This site on DNA polymerase III subunit beta from Sphingomonadales posed a mixed chemical problem. It offered exposed leucines and phenylalanines to bury, but charged side chains and loop backbone lay close by and needed polar partners. A nanobody had to accommodate both.

Target sequence: MDTQTVISRLRKNKRQLRAAGLREISLFGSTATGKQSDTSDVDLAVRLDDVANLDLFRFAALTEKVRHLLGTPVDIVVEPARNPRIQEQINRDRLRVF

Starting nanobody: QVQLQESGGGLVQAGGSLTLSCAVSGLTFSTYSMGWFRQAPGKEREFVAAIISRDGSTYYTDSVKGRFTISRDNAKNTVFLQMNSLKPEDTAVYYCAADRSRNYYETSGRAEPEYWGQGTQVTVSS

Structure prediction before any mutation:
Amino acid sequence: MDTQTVISRLRKNKRQLRAAGLREISLFGSTATGKQSDTSDVDLAVRLDDVANLDLFRFAALTEKVRHLLGTPVDIVVEPARNPRIQEQINRDRLRVF
Amino acid sequence: QVQLQESGGGLVQAGGSLTLSCAVSGLTFSTYSMGWFRQAPGKEREFVAAIISRDGSTYYTDSVKGRFTISRDNAKNTVFLQMNSLKPEDTAVYYCAADRSRNYYETSGRAEPEYWGQGTQVTVSS
Repeated sequence: MDTQTVISRLRKNKRQLRAAGLREISLFGSTATGKQSDTSDVDLAVRLDDVANLDLFRFAALTEKVRHLLGTPVDIVVEPARNPRIQEQINRDRLRVF
Repeated sequence: QVQLQESGGGLVQAGGSLTLSCAVSGLTFSTYSMGWFRQAPGKEREFVAAIISRDGSTYYTDSVKGRFTISRDNAKNTVFLQMNSLKPEDTAVYYCAADRSRNYYETSGRAEPEYWGQGTQVTVSS
């Protein structure tokens, strides 16, 4: 899925995503740099309103909601990333959607 | 020793209903959030539904919302998935899962619960 299609779909659903607790969404990785293949997952970095109430199943439900909205596999990282190599990749490649 | 044992799977015609159960032993059930995942042949395991221990909130993947209902009975240490209006695309092995993890940004993009059941087959024929 091309970068502009991903951005458009996320922006179109901003209100729904904000209601689900997503404060900010950025692309990173191959989709952010335009180097994605047809089989690439879409890499997203997100900031949440309430990380203290996050658990594994709420995260799984959130991931599935975003996957459904985009119609393609996604990988979501909640910022700040604990793995500093991932956070560095996010910082380097970031394309902020909202 | 923790055990999650699913039951209630089987063959059902499209439009039909099934109730899955997952009996849990070896943990303090009331402190665990419970969920269901499913895996169709040739696909990755995907989230279906969850019920959160802290506040009882429920979550569903969009394709089952309105058709499936998750519930739990803490007195029986059991979680249920009521599946109504079944479709052939609901055909999968359904897995019960248990987790207390509160911190998610430690794993990139994947939900990995602490405990899994062995799975029960649901087959929906047309």

All structures and binding changes here came from a computational model evaluating predicted interfaces, and none was measured. Numbering runs sequentially along each chain, without an antibody scheme. Residues belong to the binder unless marked as the target's.

At the start, framework and CDR side chains surrounded target F57, CDR2 met target R58, and CDR3 covered target L54, L56 and F59. Each variant was built on the baseline, the best design up to that point.

## Variant 1: G109T

G109T was predicted to bind worse. The CDR3 glycine had only grazed target F59 and D75, and with threonine the model found no reliable pose. A branched side chain may have crowded the loop or restricted its shape. The mutation was dropped.

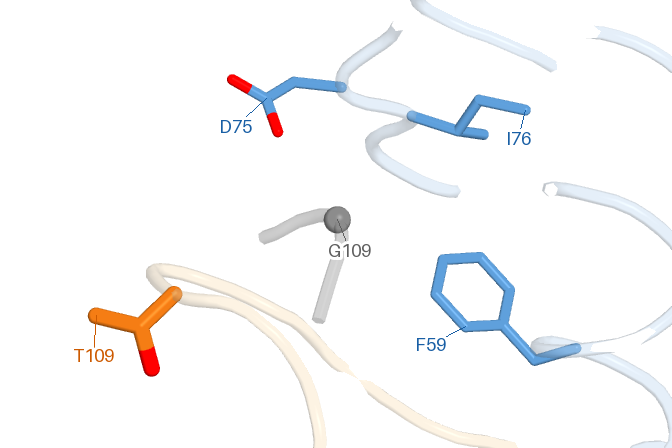
G109T overlaid on the baseline pose near target F59, D75 and I76, with the old side chain gray, the new one orange and target residues blue. Here and below, any dashes link polar atoms that lie close in one sampled model; the discussion ignores those that don't recur across predictions.

## Variant 2: A98F

By the model, A98F was less likely to bind. A98 had sat at the edge of target F57, and the phenylalanine variant could not be placed confidently. There was probably no room for a second ring, and alanine stayed.

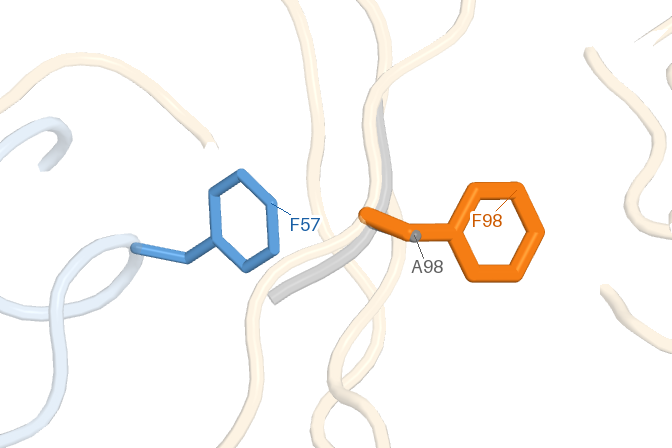
A98F overlaid on the baseline pose beside target F57.

## Variant 3: S33G+Y59M

S33G+Y59M was predicted to bind better and became the baseline. In CDR1, glycine gave up most of serine's contact with target F57. In CDR2, Y59 had hydrogen-bonded to target R58 and packed against target R58 and A61, whereas M59 lay against target F57 and R58.

S57 picked up a hydrogen bond to that arginine, and a close approach between binder K65 and target K65 disappeared. Flexible methionine may have suited the phenyl ring, though neither mutation was tested alone.

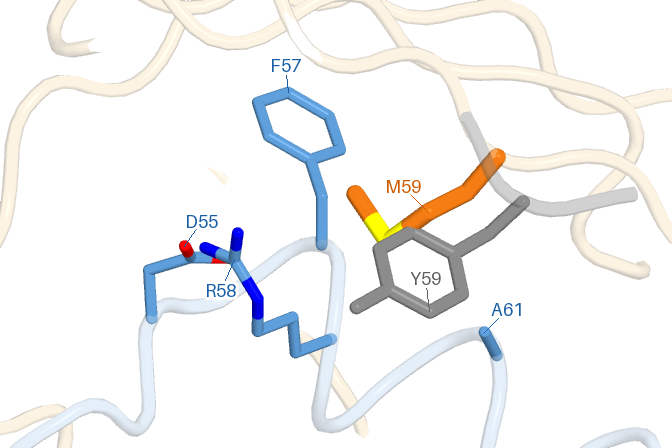
Y59M among target D55, F57, R58 and A61.

## Variant 4: N103D+S108G

N103D+S108G left predicted binding about the same and was not kept. N103 had shared a backbone hydrogen bond with target L54, while aspartate only brushed target L54 and D55. Position 108 had no consistent target contact either way. The contacts did not explain why the lost bond cost so little.

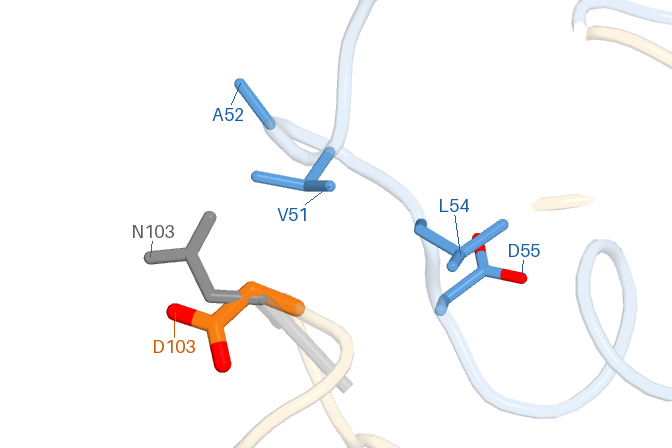
N103D near target V51, A52, L54 and D55.

## Variant 5: D99F

D99F was far less likely to bind, by the model. Despite its charge, D99 had packed against target L56 and F57, and replacing it left no credible pose. Phenylalanine matched those neighbors chemically, but was perhaps too large or removed an aspartate that shaped CDR3. D99 was retained.

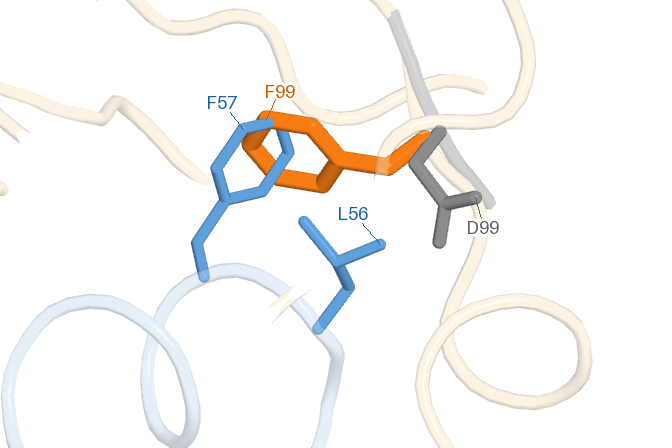
D99F overlaid on the baseline pose with target L56 and F57.

## Variant 6: Y104F+S108G

The model predicted worse binding for Y104F+S108G, so the baseline stood. Y104 had made a backbone hydrogen bond with target L54 and packed against target L54, D55, L56 and F59. F104 kept only the packing on target L54 and F59. Position 108 again lacked steady contact, suggesting that the missing hydroxyl mattered, perhaps by changing how the ring and loop sat.

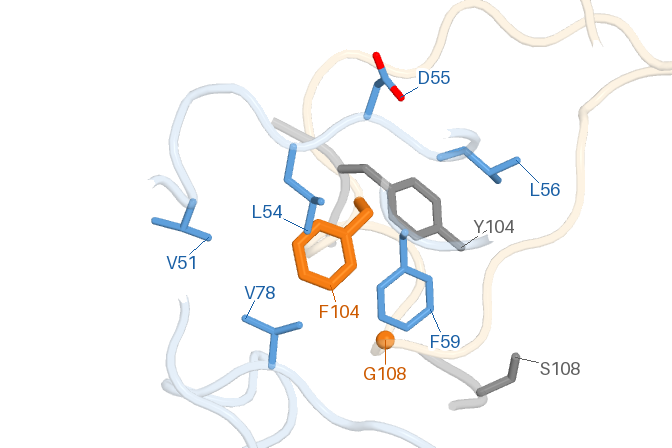
Y104F+S108G with target V51, L54, D55, L56, F59 and V78.

## Variant 7: S101D+S108G

S101D+S108G was more likely to bind, by the model, and both mutations were carried forward. S101 had lightly touched target D55 and L56. Aspartate put a negative charge near target D55, which by itself would not explain a gain, and G108 remained without a steady partner.

Elsewhere, N103 gained hydrogen bonds to the backbone of target V51 and A52, and M59 reached target A61. The pair may have worked indirectly by reshaping CDR3.

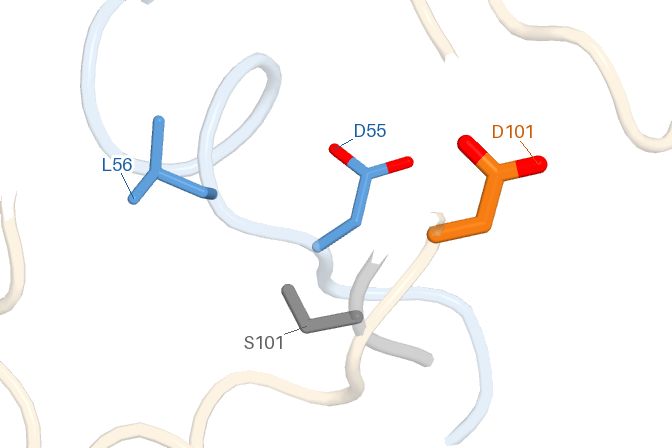
S101D beside target D55 and L56.

## Variant 8: R102T+Y105W

Predicted binding was worse with R102T+Y105W, and the pair was discarded. Position 102 was peripheral with either side chain. Y105 had hydrogen-bonded to the backbone of target P80 and, through its own backbone, to target R82. Tryptophan instead packed against target V51, L54 and V78. The added hydrophobic contact apparently did not repay the lost bonds, though R102T may have contributed.

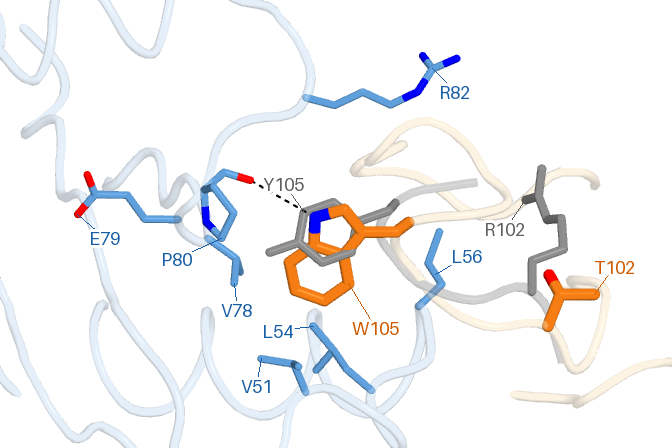
Y105W and R102T with target V51, L54, L56, V78, E79, P80 and R82.

## Variant 9: R102Y+Y105Q

R102Y+Y105Q was predicted to bind far worse. No dependable pose remained to replace Y105's bonds to target P80 and R82, or R102's light contact with target L54, D55 and L56. Glutamine can donate hydrogen bonds but lacks tyrosine's reach and rigid ring. Either mutation could have been responsible, and neither was kept.

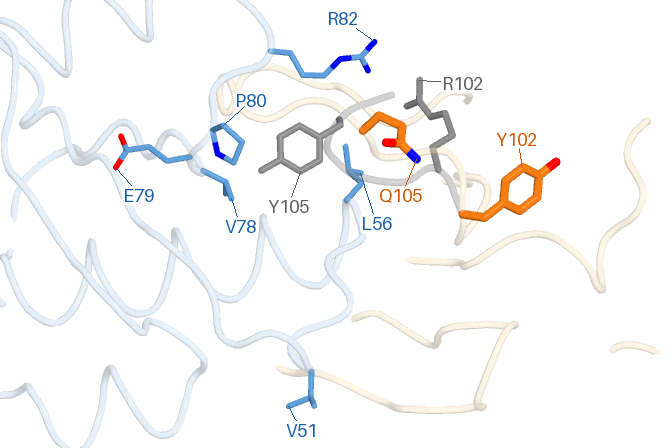
Y105Q and R102Y with target V51, L56, V78, E79, P80 and R82.

## Variant 10: P113M

With P113M, the nanobody was far more likely to bind, by the model, and this became the baseline. Proline had packed against target L56 alone, while methionine spanned target L56 and F57. Its longer, flexible side chain plausibly covered the hydrophobic patch more fully, and removing proline may also have relaxed the loop.

R102 gained a backbone hydrogen bond with target L56, and framework E44 reached target P73, though near the like charge of target D41. The gain came despite losing binder D55's salt bridge to target R58.

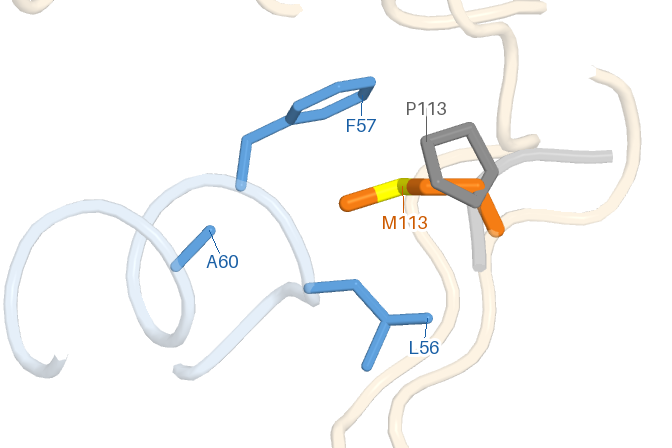
P113M against target L56, F57 and A60.

## Variant 11: M59Y+E112Y

M59Y+E112Y was predicted to bind worse and was set aside. The restored tyrosine hydrogen-bonded to target R58 again but lost methionine's contact with target F57. Position 112 only skimmed target L56 before and after. Together with variant 3, this suggested that covering the ring was worth more than that bond, although both comparisons included a second mutation.

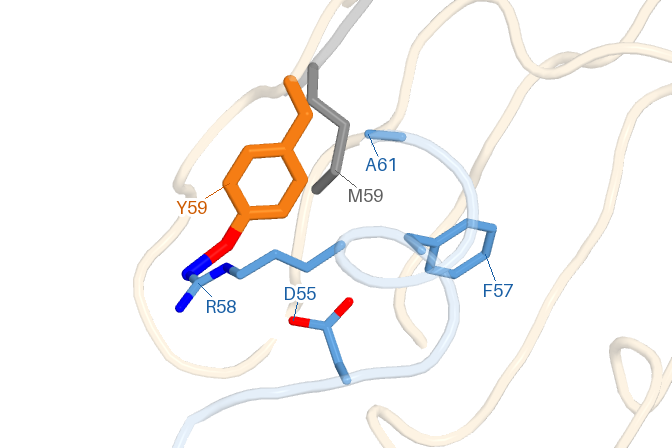
M59Y among target D55, F57, R58 and A61.

## Variant 12: Y104M+E106M

The model rated Y104M+E106M far less likely to bind, and the baseline was unchanged. Y104 had packed against target L54, F59 and V78 and hydrogen-bonded to the backbone of target L54 and V78. E106 had only grazed target R82. With no trustworthy pose for the variant, loss of the tyrosine's ring and hydroxyl was the likelier, but unproven, cause.

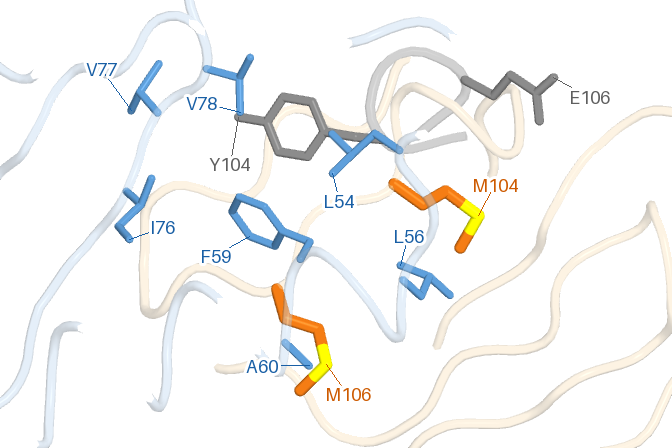
Y104M+E106M with target L54, L56, F59, A60, I76, V77 and V78.

## Variant 13: G35Y+S57K

For G35Y+S57K, the prediction was far worse binding, so neither mutation survived. G35 had bordered target F57, and S57 had hydrogen-bonded to target R58. The model could not settle on a pose. Tyrosine may have filled the space that target F57 needed, and lysine may have repelled the arginine.

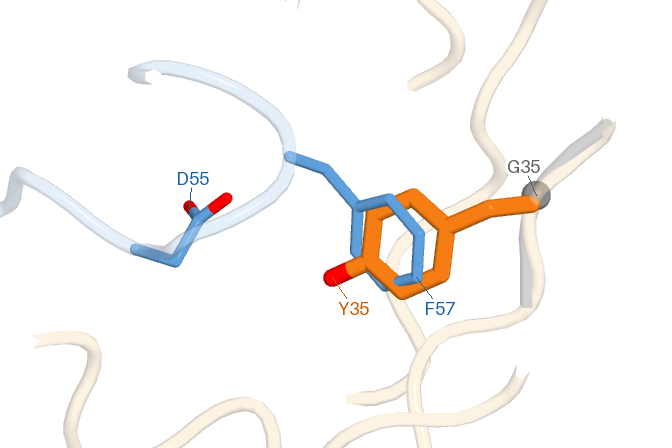
G35Y overlaid on the baseline pose near target D55 and F57.

## Variant 14: Y105G

Y105G was less likely to bind, by the model. In this baseline, Y105 had packed against target V51 and hydrogen-bonded to the backbone of target V78, E79 and P80. Glycine preserved only the bond from its own backbone to target R82. This single mutation showed that the side chain contributed to the prediction, and tyrosine stayed.

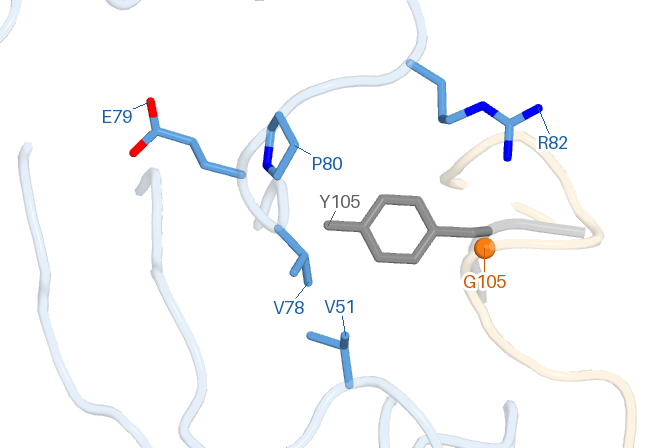
Y105G with target V51, V78, E79, P80 and R82.

## Variant 15: R54L+Y104R

R54L+Y104R was predicted to bind far worse and was not adopted. L54 removed a positive charge near target R58 but only brushed target N53. R104 packed against target L56, abandoning tyrosine's contacts with target L54, F59 and V78, and R102 lost its backbone bond to target L56. Arginine probably suited that hydrophobic surface poorly, outweighing any relief of repulsion.

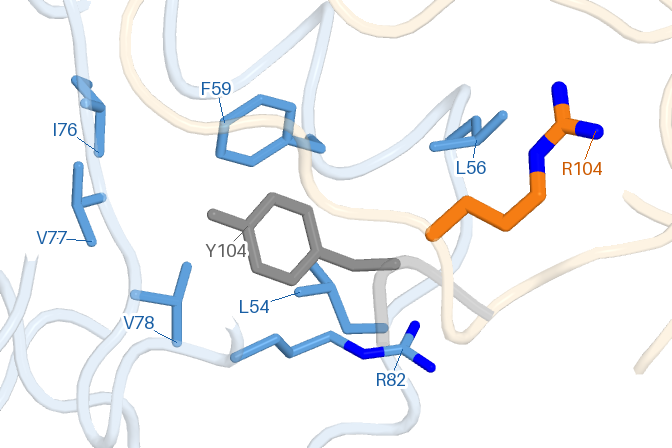
Y104R with target L54, L56, F59, I76, V77, V78 and R82.

## Variant 16: N103R+A111G

N103R+A111G lowered the modelled likelihood of binding, and the baseline held. N103 had hydrogen-bonded to the backbone of target V51 and A52, while arginine reached only the latter. Glycine lost alanine's packing against target F59 and just touched target L56. Either loss could have accounted for the result.

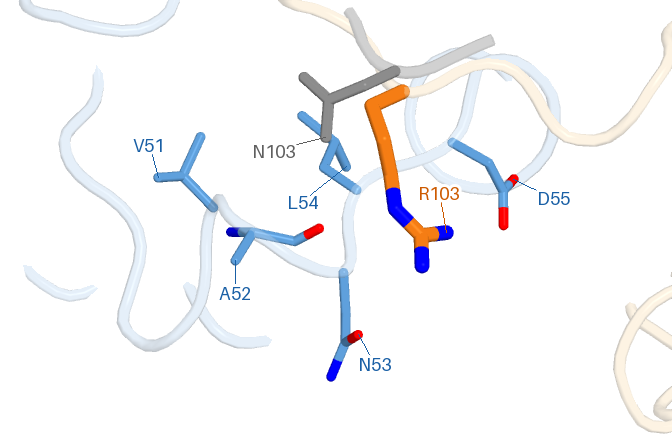
N103R near target V51, A52, N53, L54 and D55.

## What the target wants

The best design was variant 10, carrying S33G+Y59M+S101D+S108G+P113M. It was predicted to bind far better than the start, with a confidently modelled interface.

Final nanobody: QVQLQESGGGLVQAGGSLTLSCAVSGLTFSTYGMGWFRQAPGKEREFVAAIISRDGSTMYTDSVKGRFTISRDNAKNTVFLQMNSLKPEDTAVYYCAADRDRNYYETGGRAEMEYWGQGTQVTVSS

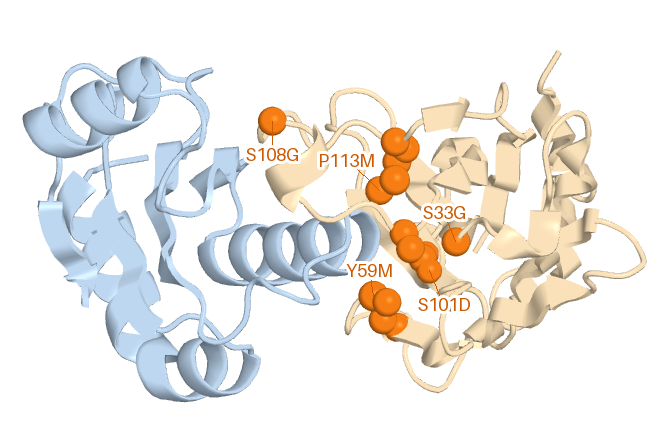
The final complex, with the target pale blue, the binder pale orange and side chains that differ from the start as orange spheres.

The predictions favored close hydrophobic coverage of target L56 and F57. Methionine at 113 had the clearest support, with methionine at 59 supported less directly. F37, A50, I52 and D99 completed the surroundings of target F57.

They also favored tyrosine at 104, against target L54, F59 and V78, and at 105, against target V51. Both combined ring packing with hydrogen bonds to the target backbone from V78 to P80. Short polar side chains suited positions 57 and 103, facing target R58 and the backbone of target V51 and A52. At the rim, E46 and D62 formed salt bridges with target R67 and K65, though their value went untested.

The predictions argued against aromatic bulk at 98 and 99, threonine in place of G109, and replacing either tyrosine at 104 or 105. Less certainly, they also disfavored a large residue at 35 or a lysine at 57 facing target R58.